# Nanobody edits against an EthD domain-containing protein

A tryptophan on a β-strand is the most distinctive residue of the site examined here, on an EthD domain-containing protein from Actinomycetota. The binder is a nanobody. All structures and binding outcomes are computed predictions, not measurements.

Target sequence: MGYRALMVKLISLLKRKPGTTHEEFLAYWRDIHGPLIAGSSAARYVSRYEQHPTAWPAPGSRQPEPEYDGVTIQWFESTEAFYGHMSESDFGDMIADTEKFLDTTHIVWTLTDDPAIVIAK

Starting nanobody: QVQLVETGGGLVQPGGSLRLSCTASGYTDDDLFENWVRQAPGKGLEWLSGILIVGGNAYYVDSVKGRFTISRDNAKNTLYLQMNSLQPDDTAVYFCARGLGPFPSRNYQYWGQGTQVTVSS

Predicted complex (target, then binder):
Amino acid sequence: MGYRALMVKLISLLKRKPGTTHEEFLAYWRDIHGPLIAGSSAARYVSRYEQHPTAWPAPGSRQPEPEYDGVTIQWFESTEAFYGHMSESDFGDMIADTEKFLDTTHIVWTLTDDPAIVIAK
Amino acid sequence: QVQLVETGGGLVQPGGSLRLSCTASGYTDDDLFENWVRQAPGKGLEWLSGILIVGGNAYYVDSVKGRFTISRDNAKNTLYLQMNSLQPDDTAVYFCARGLGPFPSRNYQYWGQGTQVTVSS
Repeated sequence: MGYRALMVKLISLLKRKPGTTHEEFLAYWRDIHGPLIAGSSAARYVSRYEQHPTAWPAPGSRQPEPEYDGVTIQWFESTEAFYGHMSESDFGDMIADTEKFLDTTHIVWTLTDDPAIVIAK
Repeated sequence: QVQLVETGGGLVQPGGSLRLSCTASGYTDDDLFENWVRQAPGKGLEWLSGILIVGGNAYYVDSVKGRFTISRDNAKNTLYLQMNSLQPDDTAVYFCARGLGPFPSRNYQYWGQGTQVTVSS
């Protein structure tokens, strides 16, 4: 049994940089961007960080490509922690790194509160 | 309801300087970030710089670092952008915007009407 803590989550919908492939996006995101974030001073405010690749059609599929390549979920213990994250001097380096692999005009951010648990098994 | 008004645009020769102002009126507790965004003729939105309303940490896209300085006068509820060493590529309509964070995105809830900056010899 765990305690439910009051947390806020930043949900980010990500689209790959024009002219790149979904596979190139995944490689950069996992192997370069993720470690950059994890090693930053700003990461001390993030209690949990997940990269969720979009479920992608198999090669040769006629299914349309999804609009977004992935979703990031970042947990903060409070709104103040979220402010602290953005106040770190190396937060700007993380912003700059997104320009290397994302279409930054398509990033969608939303901050969410505690979830209502409708089903738990 | 927040209203944002930009001033300070104009015509300037290459190498010149301008200071943009964005005065906010109205009431809100929810905005975290004030931003400068520009749109050059026939181009998409480009995020340039942002500042946290509380704490005052500032961020810049790499292309304007060292030339542009964002600042805020909290007593006047006014955001500034000092632009130095202007070049023809800086010609654009400049907007201030408030929202959850950086990036020119659909997350900005309040926008100014924009001020034109023209850099021409």

Numbering is sequential along each chain and follows no antibody scheme. Each step edits the working design, meaning the best nanobody so far, and is compared with it.

Step 1. G55→S/P104→I adds a hydroxyl to CDR2 and replaces a proline in CDR3. The starting nanobody has no reliable pose, so the old contacts are unknown. One would expect the variant to bind much more tightly, and it becomes the working design. Binder I104 forms a backbone-to-backbone hydrogen bond with target T104 and rests on T105, while binder S55 grazes target S87. Unlike proline, isoleucine has a backbone NH, which may help this pairing, although neither edit is tested alone.

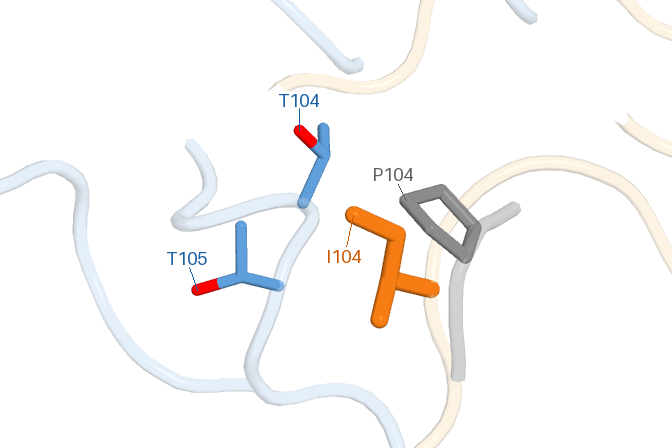
P104→I beside target T104 and T105, with the old side chain gray, the new one orange and target residues blue. Each close-up shows one of several predicted models, with close polar atoms joined by dashes; the text goes by what most predictions agree on, which may be fewer bonds.

Step 2. D31→E/S57 in place of N57, or D31→E/N57→S, alters a CDR1 residue that lies against target Y83 and a CDR2 residue that hydrogen-bonds to the backbone of target S87. The variant is predicted to be affinity-enhancing, and both edits are carried forward. E31 retains the packing and its backbone hydrogen bond to Y83, whereas S57 only brushes the target. Binder L52 leaves S87 and joins V54 against Y83, and binder F33 gains target M86. The added hydrophobic contact plausibly outweighs the lost bond.

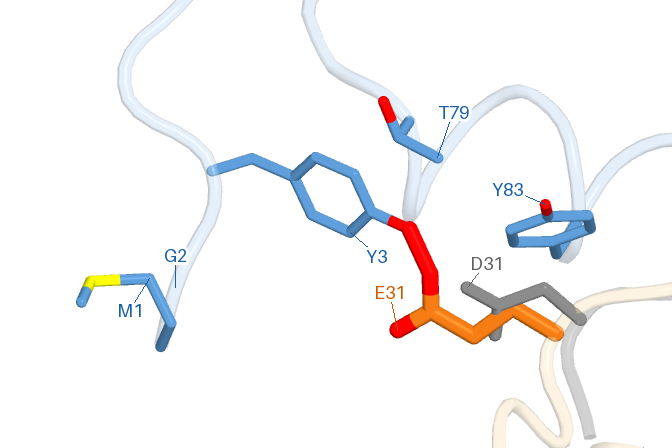
D31→E with target Y3, T79 and Y83.

Step 3. L100→I/S105→M edits CDR3, where L100 lies on target W109 and T110, and S105 skims target I107 and W109. This binder is predicted to underperform the working design by a wide margin. I100 loses T110, and M105 makes little contact. Despite new packing by binder I104, several contacts elsewhere disappear, and binder D62 nears the like-charged target E99, suggesting an unfavorable shift in pose.

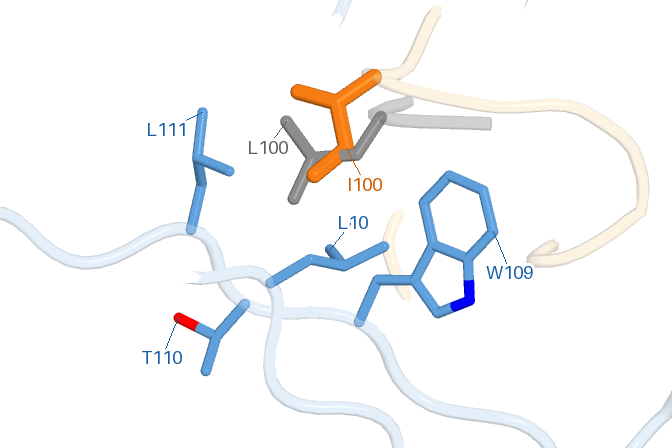
L100→I with target W109, T110 and L111.

Step 4. P102→L/N107→Y replaces a CDR3 proline nestled among target F91, I95 and W109, and an asparagine that touches target V108 and hydrogen-bonds to the W109 backbone. The computed change in binding is a large decrease. No dependable pose remains, possibly because the larger side chains do not fit these positions.

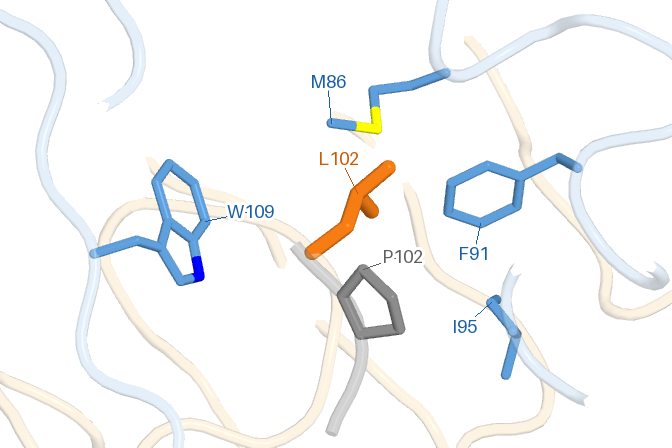
P102→L among target M86, F91, I95 and W109.

Step 5. E31→G/S57→N removes the side chain next to target Y83 and restores asparagine where serine lightly meets target M86 and S87. Much weaker binding is expected. N57 regains its bond to the S87 backbone, but binder residues 31, 52 and 54 all lose Y83, and binder S55 loses a hydrogen bond to S87. The recovered bond apparently cannot make up for these losses.

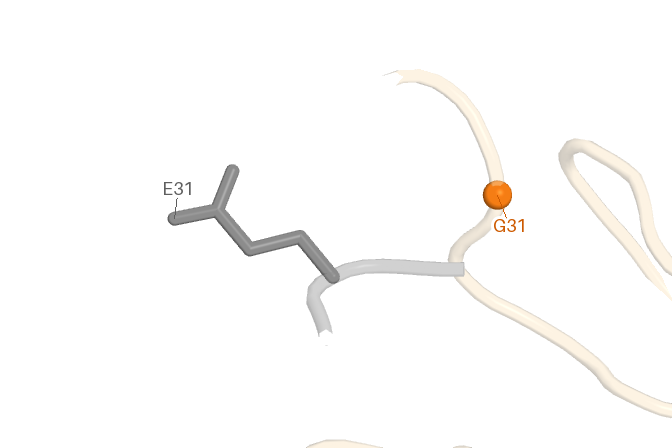
E31→G, with the old binder laid onto the new pose and no target residue close enough to draw.

Step 6. Y59→K/F103→L replaces two aromatic residues. In CDR2, Y59 hydrogen-bonds to the backbone of target M86 and covers F91, G92 and I95; in CDR3, F103 contacts target I95, T98, E99, T104 and I107. The variant is modelled as strongly affinity-lowering and cannot be placed with confidence. Lysine probably suits the nonpolar patch poorly, and leucine offers less surface than phenylalanine.

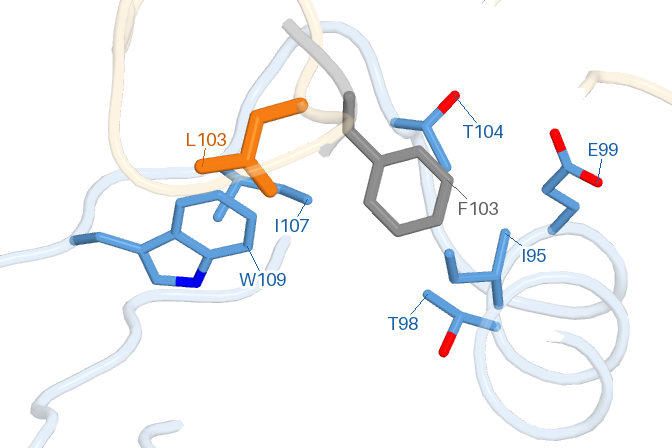
F103→L laid onto the earlier design's pose, with target I95, T98, E99, T104 and I107.

Step 7. E31→G/V54→I changes a CDR1 and a CDR2 residue that both lean on target Y83. In the prediction, this binder underperforms the working design. I54 still contacts Y83 and binder L52 gains target S87, but G31 hardly reaches Y83. The loss is smaller than in step 5, perhaps because CDR2 keeps its hold on the tyrosine.

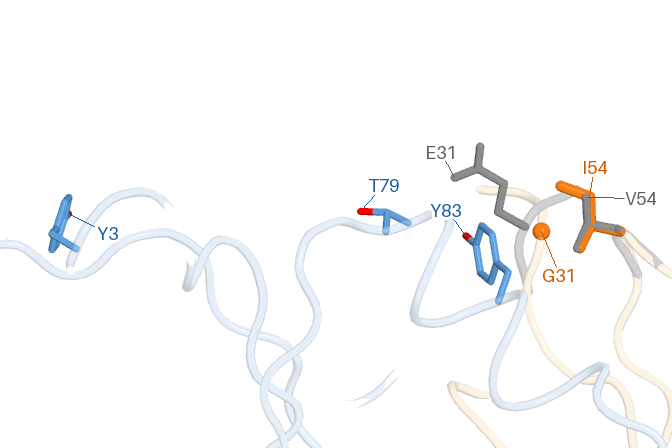
E31→G/V54→I with target Y3, T79 and Y83.

Step 8. Y59→H/G101→K shrinks the ring over target F91, G92 and I95, and adds a long, charged side chain where a CDR3 glycine just reaches target M86 and W109. Predicted binding falls sharply, and no reliable pose emerges. Histidine may be too short to bond as tyrosine does, or lysine may crowd a hydrophobic space.

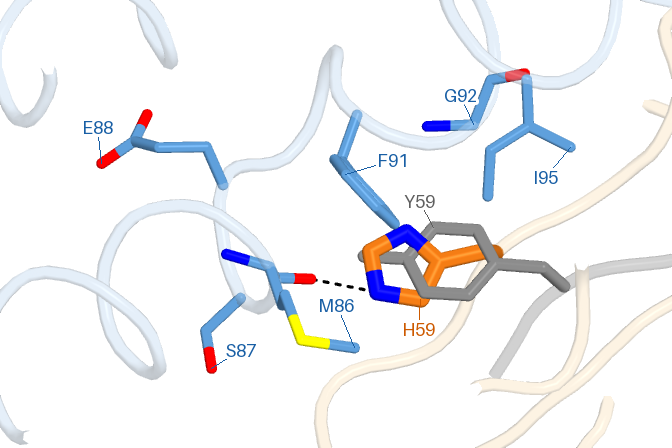
Y59→H with target M86, F91, G92 and I95.

Step 9. I104→L/N107→D alters the CDR3 residue paired with target T104 and the one bonded to the backbone of target W109. One would expect far weaker binding. L104 keeps the isoleucine's contacts, whereas D107 loses the hydrogen bond and most contact with target V108. Binder R106 also trades a bond to target H106 for one to Y68. Aspartate lacks asparagine's side-chain donor, a plausible cause that this pair does not isolate.

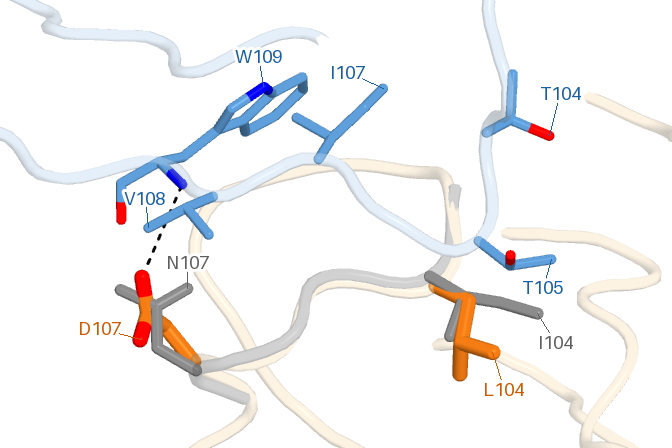
I104→L/N107→D with target T104, T105, V108 and W109.

Step 10. S105→K/R106→K places two lysines in CDR3. S105 has only glancing contacts, but R106 forms a salt bridge with target E67, hydrogen-bonds to target H106, lies against H106 and V108, and pairs with the backbone of target I107. The variant is predicted to be strongly affinity-lowering. K105 meets target T105, while K106 retains only the H106 packing. Positive charge alone seems insufficient without arginine's flat, multi-donor guanidinium group.

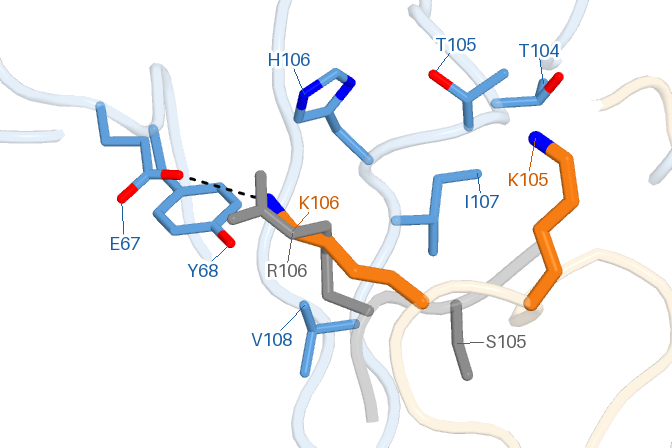
S105→K/R106→K with target E67, T105, H106, I107 and V108.

Step 11. Y59→W/R106→S enlarges the ring beside target M86 and F91 and shortens the residue that reaches target E67. This binder is expected to fall far short of the working design. Its placement is uncertain, but losing both the tyrosine hydroxyl and the arginine charge would presumably weaken two separate parts of the interface.

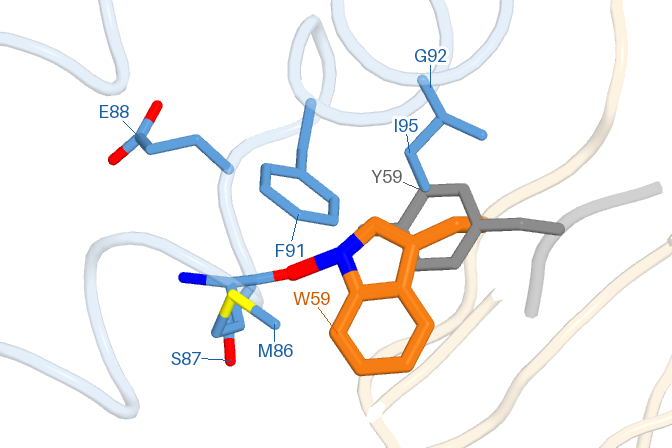
Y59→W with target M86, F91, G92 and I95.

Step 12. Y59→T/I104→H removes the ring covering target F91 and I95 and puts a polar ring where isoleucine rests on target T105. The modelled change in binding is a steep decrease, with no trustworthy pose. Threonine is probably too small to span the tyrosine's patch; the histidine's share is unknown.

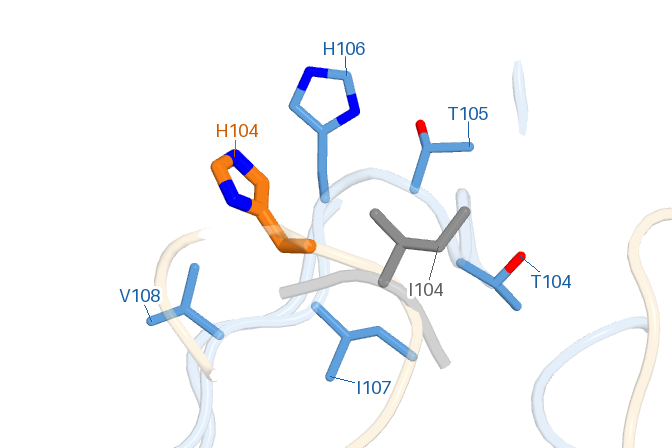
I104→H beside target residues T104 through V108.

Step 13. L52→I/F103→L moves the branch point of a CDR2 side chain touching target Y83 and M86, and removes the CDR3 ring between target I95 and I107. The variant is expected to bind much more weakly, and its contacts cannot be assigned. As in step 6, leucine may underfill the phenylalanine's space, though a second edit accompanies it both times.

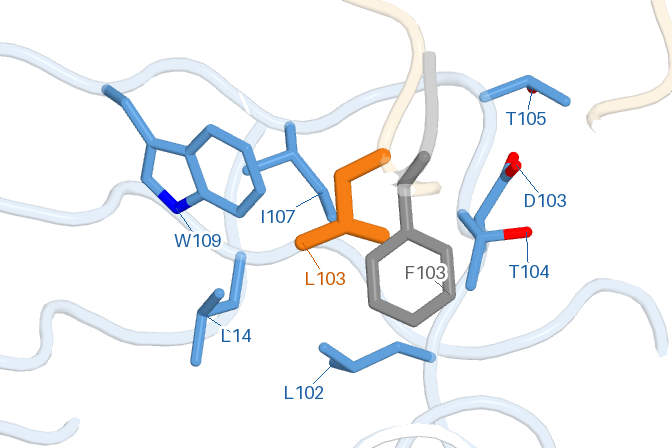
F103→L laid onto the earlier design's pose, near target T104, T105, I107 and W109.

Step 14. P102→L/N107→W adds bulk at the proline facing target F91, I95 and W109 and at the asparagine beside target V108. The prediction classes it as strongly affinity-lowering, without a settled pose. This echoes step 4 and suggests that at least one of these positions needs its compact residue.

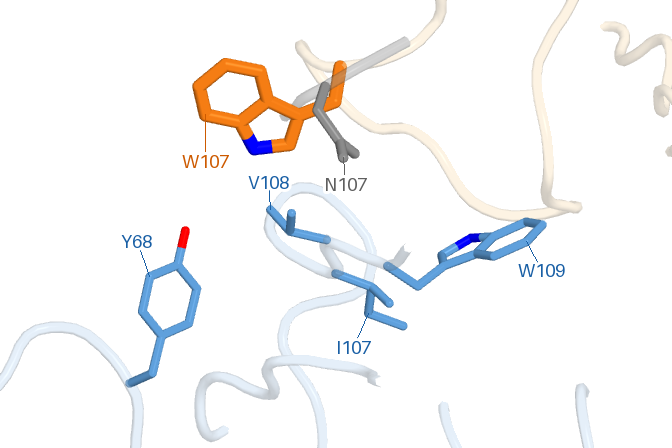
N107→W with target Y68, I107, V108 and W109.

Step 15. P102→W/S105→F puts aromatic rings in place of that same proline and the serine that skims target I107 and W109. This binder is predicted to trail the working design badly, and it adopts no clear pose. Although the surface is hydrophobic, the rings may lack room, or CDR3 may depend on proline for its shape.

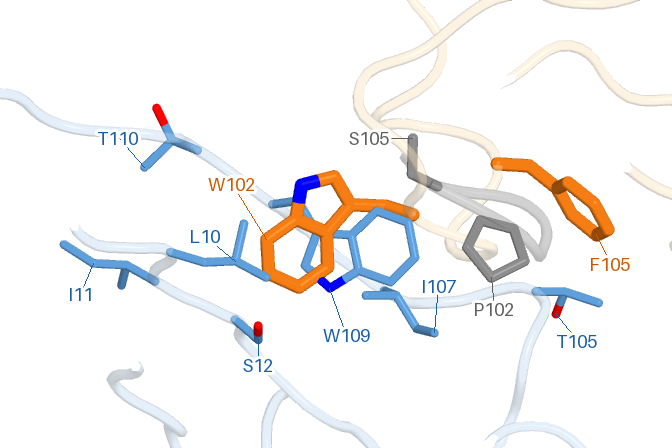
P102→W/S105→F laid onto the earlier design's pose, near target T105, I107, W109 and T110.

Step 16. F33→P/Y59→N replaces two neighbors of target M86: the CDR1 ring that presses on it and the tyrosine bonded to its backbone. Computed binding decreases greatly, and no pose is reliable. Both edits remove aromatic surface, and proline may also distort CDR1.

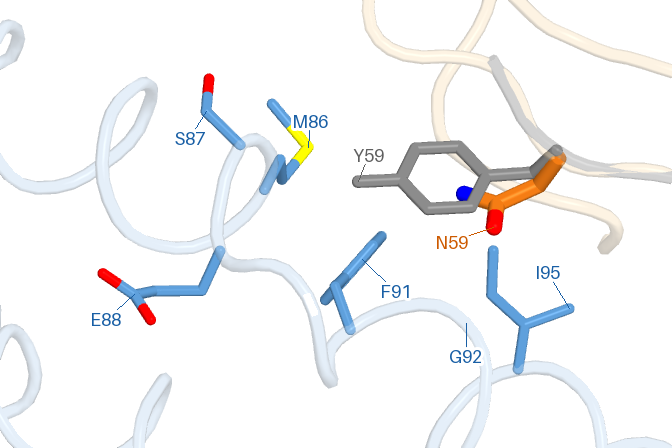
Y59→N laid onto the earlier design's pose, with target M86, F91, G92 and I95.

Step 17. E31→D/Y59→R restores aspartate next to target Y83 and introduces a charge where tyrosine covers target F91, G92 and I95. One would expect much weaker binding. The model finds no convincing placement. Since D31 is compatible with a defined pose in step 1, the arginine is the likelier cause.

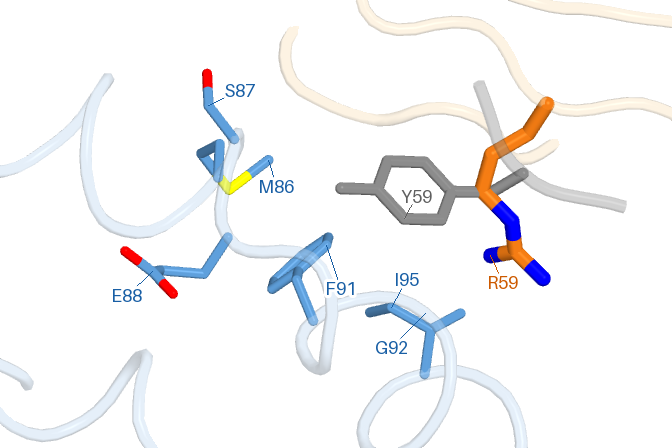
Y59→R with target M86, E88, F91 and I95.

Step 18. E34→M/Y108→H changes a CDR1 and a CDR3 residue, neither in steady contact with the target. The variant is modelled as strongly affinity-lowering. The new residues make no steady contact either, yet target Y83 loses its bond to binder E31 and its contact with L52, and binder L100 loses target T110. Direct contacts at the edited positions do not explain this; altered support for the loops is one possibility.

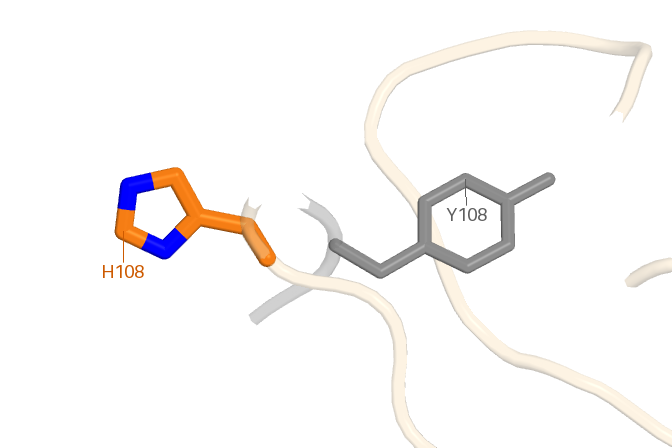
Y108→H, with no target residue close enough to draw.

The best design overall is the working design from step 2, carrying D31→E/G55→S/N57→S/P104→I. It is predicted to bind far better than the start, with moderate confidence in the modelled interface.

Final nanobody: QVQLVETGGGLVQPGGSLRLSCTASGYTDDELFENWVRQAPGKGLEWLSGILIVSGSAYYVDSVKGRFTISRDNAKNTLYLQMNSLQPDDTAVYFCARGLGPFISRNYQYWGQGTQVTVSS

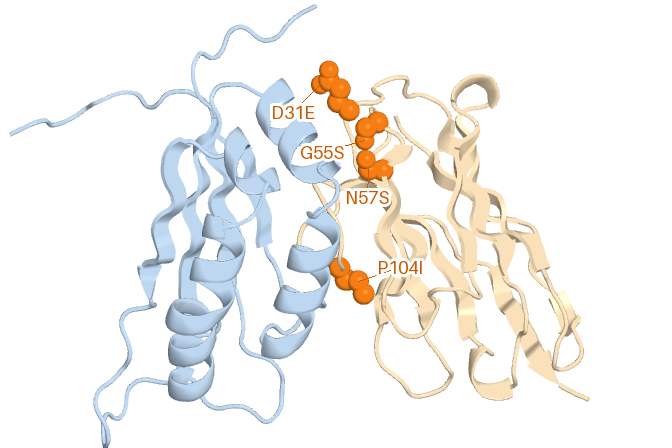
The whole final complex, with the target pale blue, the binder pale orange and side chains that differ from the start as orange spheres.

The predictions favor a binder that covers the target's hydrophobic helical surface and hydrogen-bonds along its backbone from T104 to W109. Around target F91, I95 and W109, the preferred binder residues are tyrosine at 59, offering both a ring and a hydroxyl, leucine at 100, compact proline at 102 and phenylalanine at 103, supported by framework W47. Along the target backbone, the predictions favor a residue able to pair at 104, such as isoleucine, arginine at 106, which also reaches target E67, and an asparagine donor at 107. Around target Y83 and M86, they favor glutamate at 31 with hydrophobic F33, L52 and V54, and small serines at 55 and 57 beside target S87.

The changes to avoid, on these predictions, are replacing binder Y59, F103 or R106, adding bulk at 101, 102, 105 or 107, and placing glycine at 31 or aspartate at 107. Even conservative swaps and edits outside the contact surface can carry a large predicted cost. Because every variant combines two edits, each single-position preference remains an inference.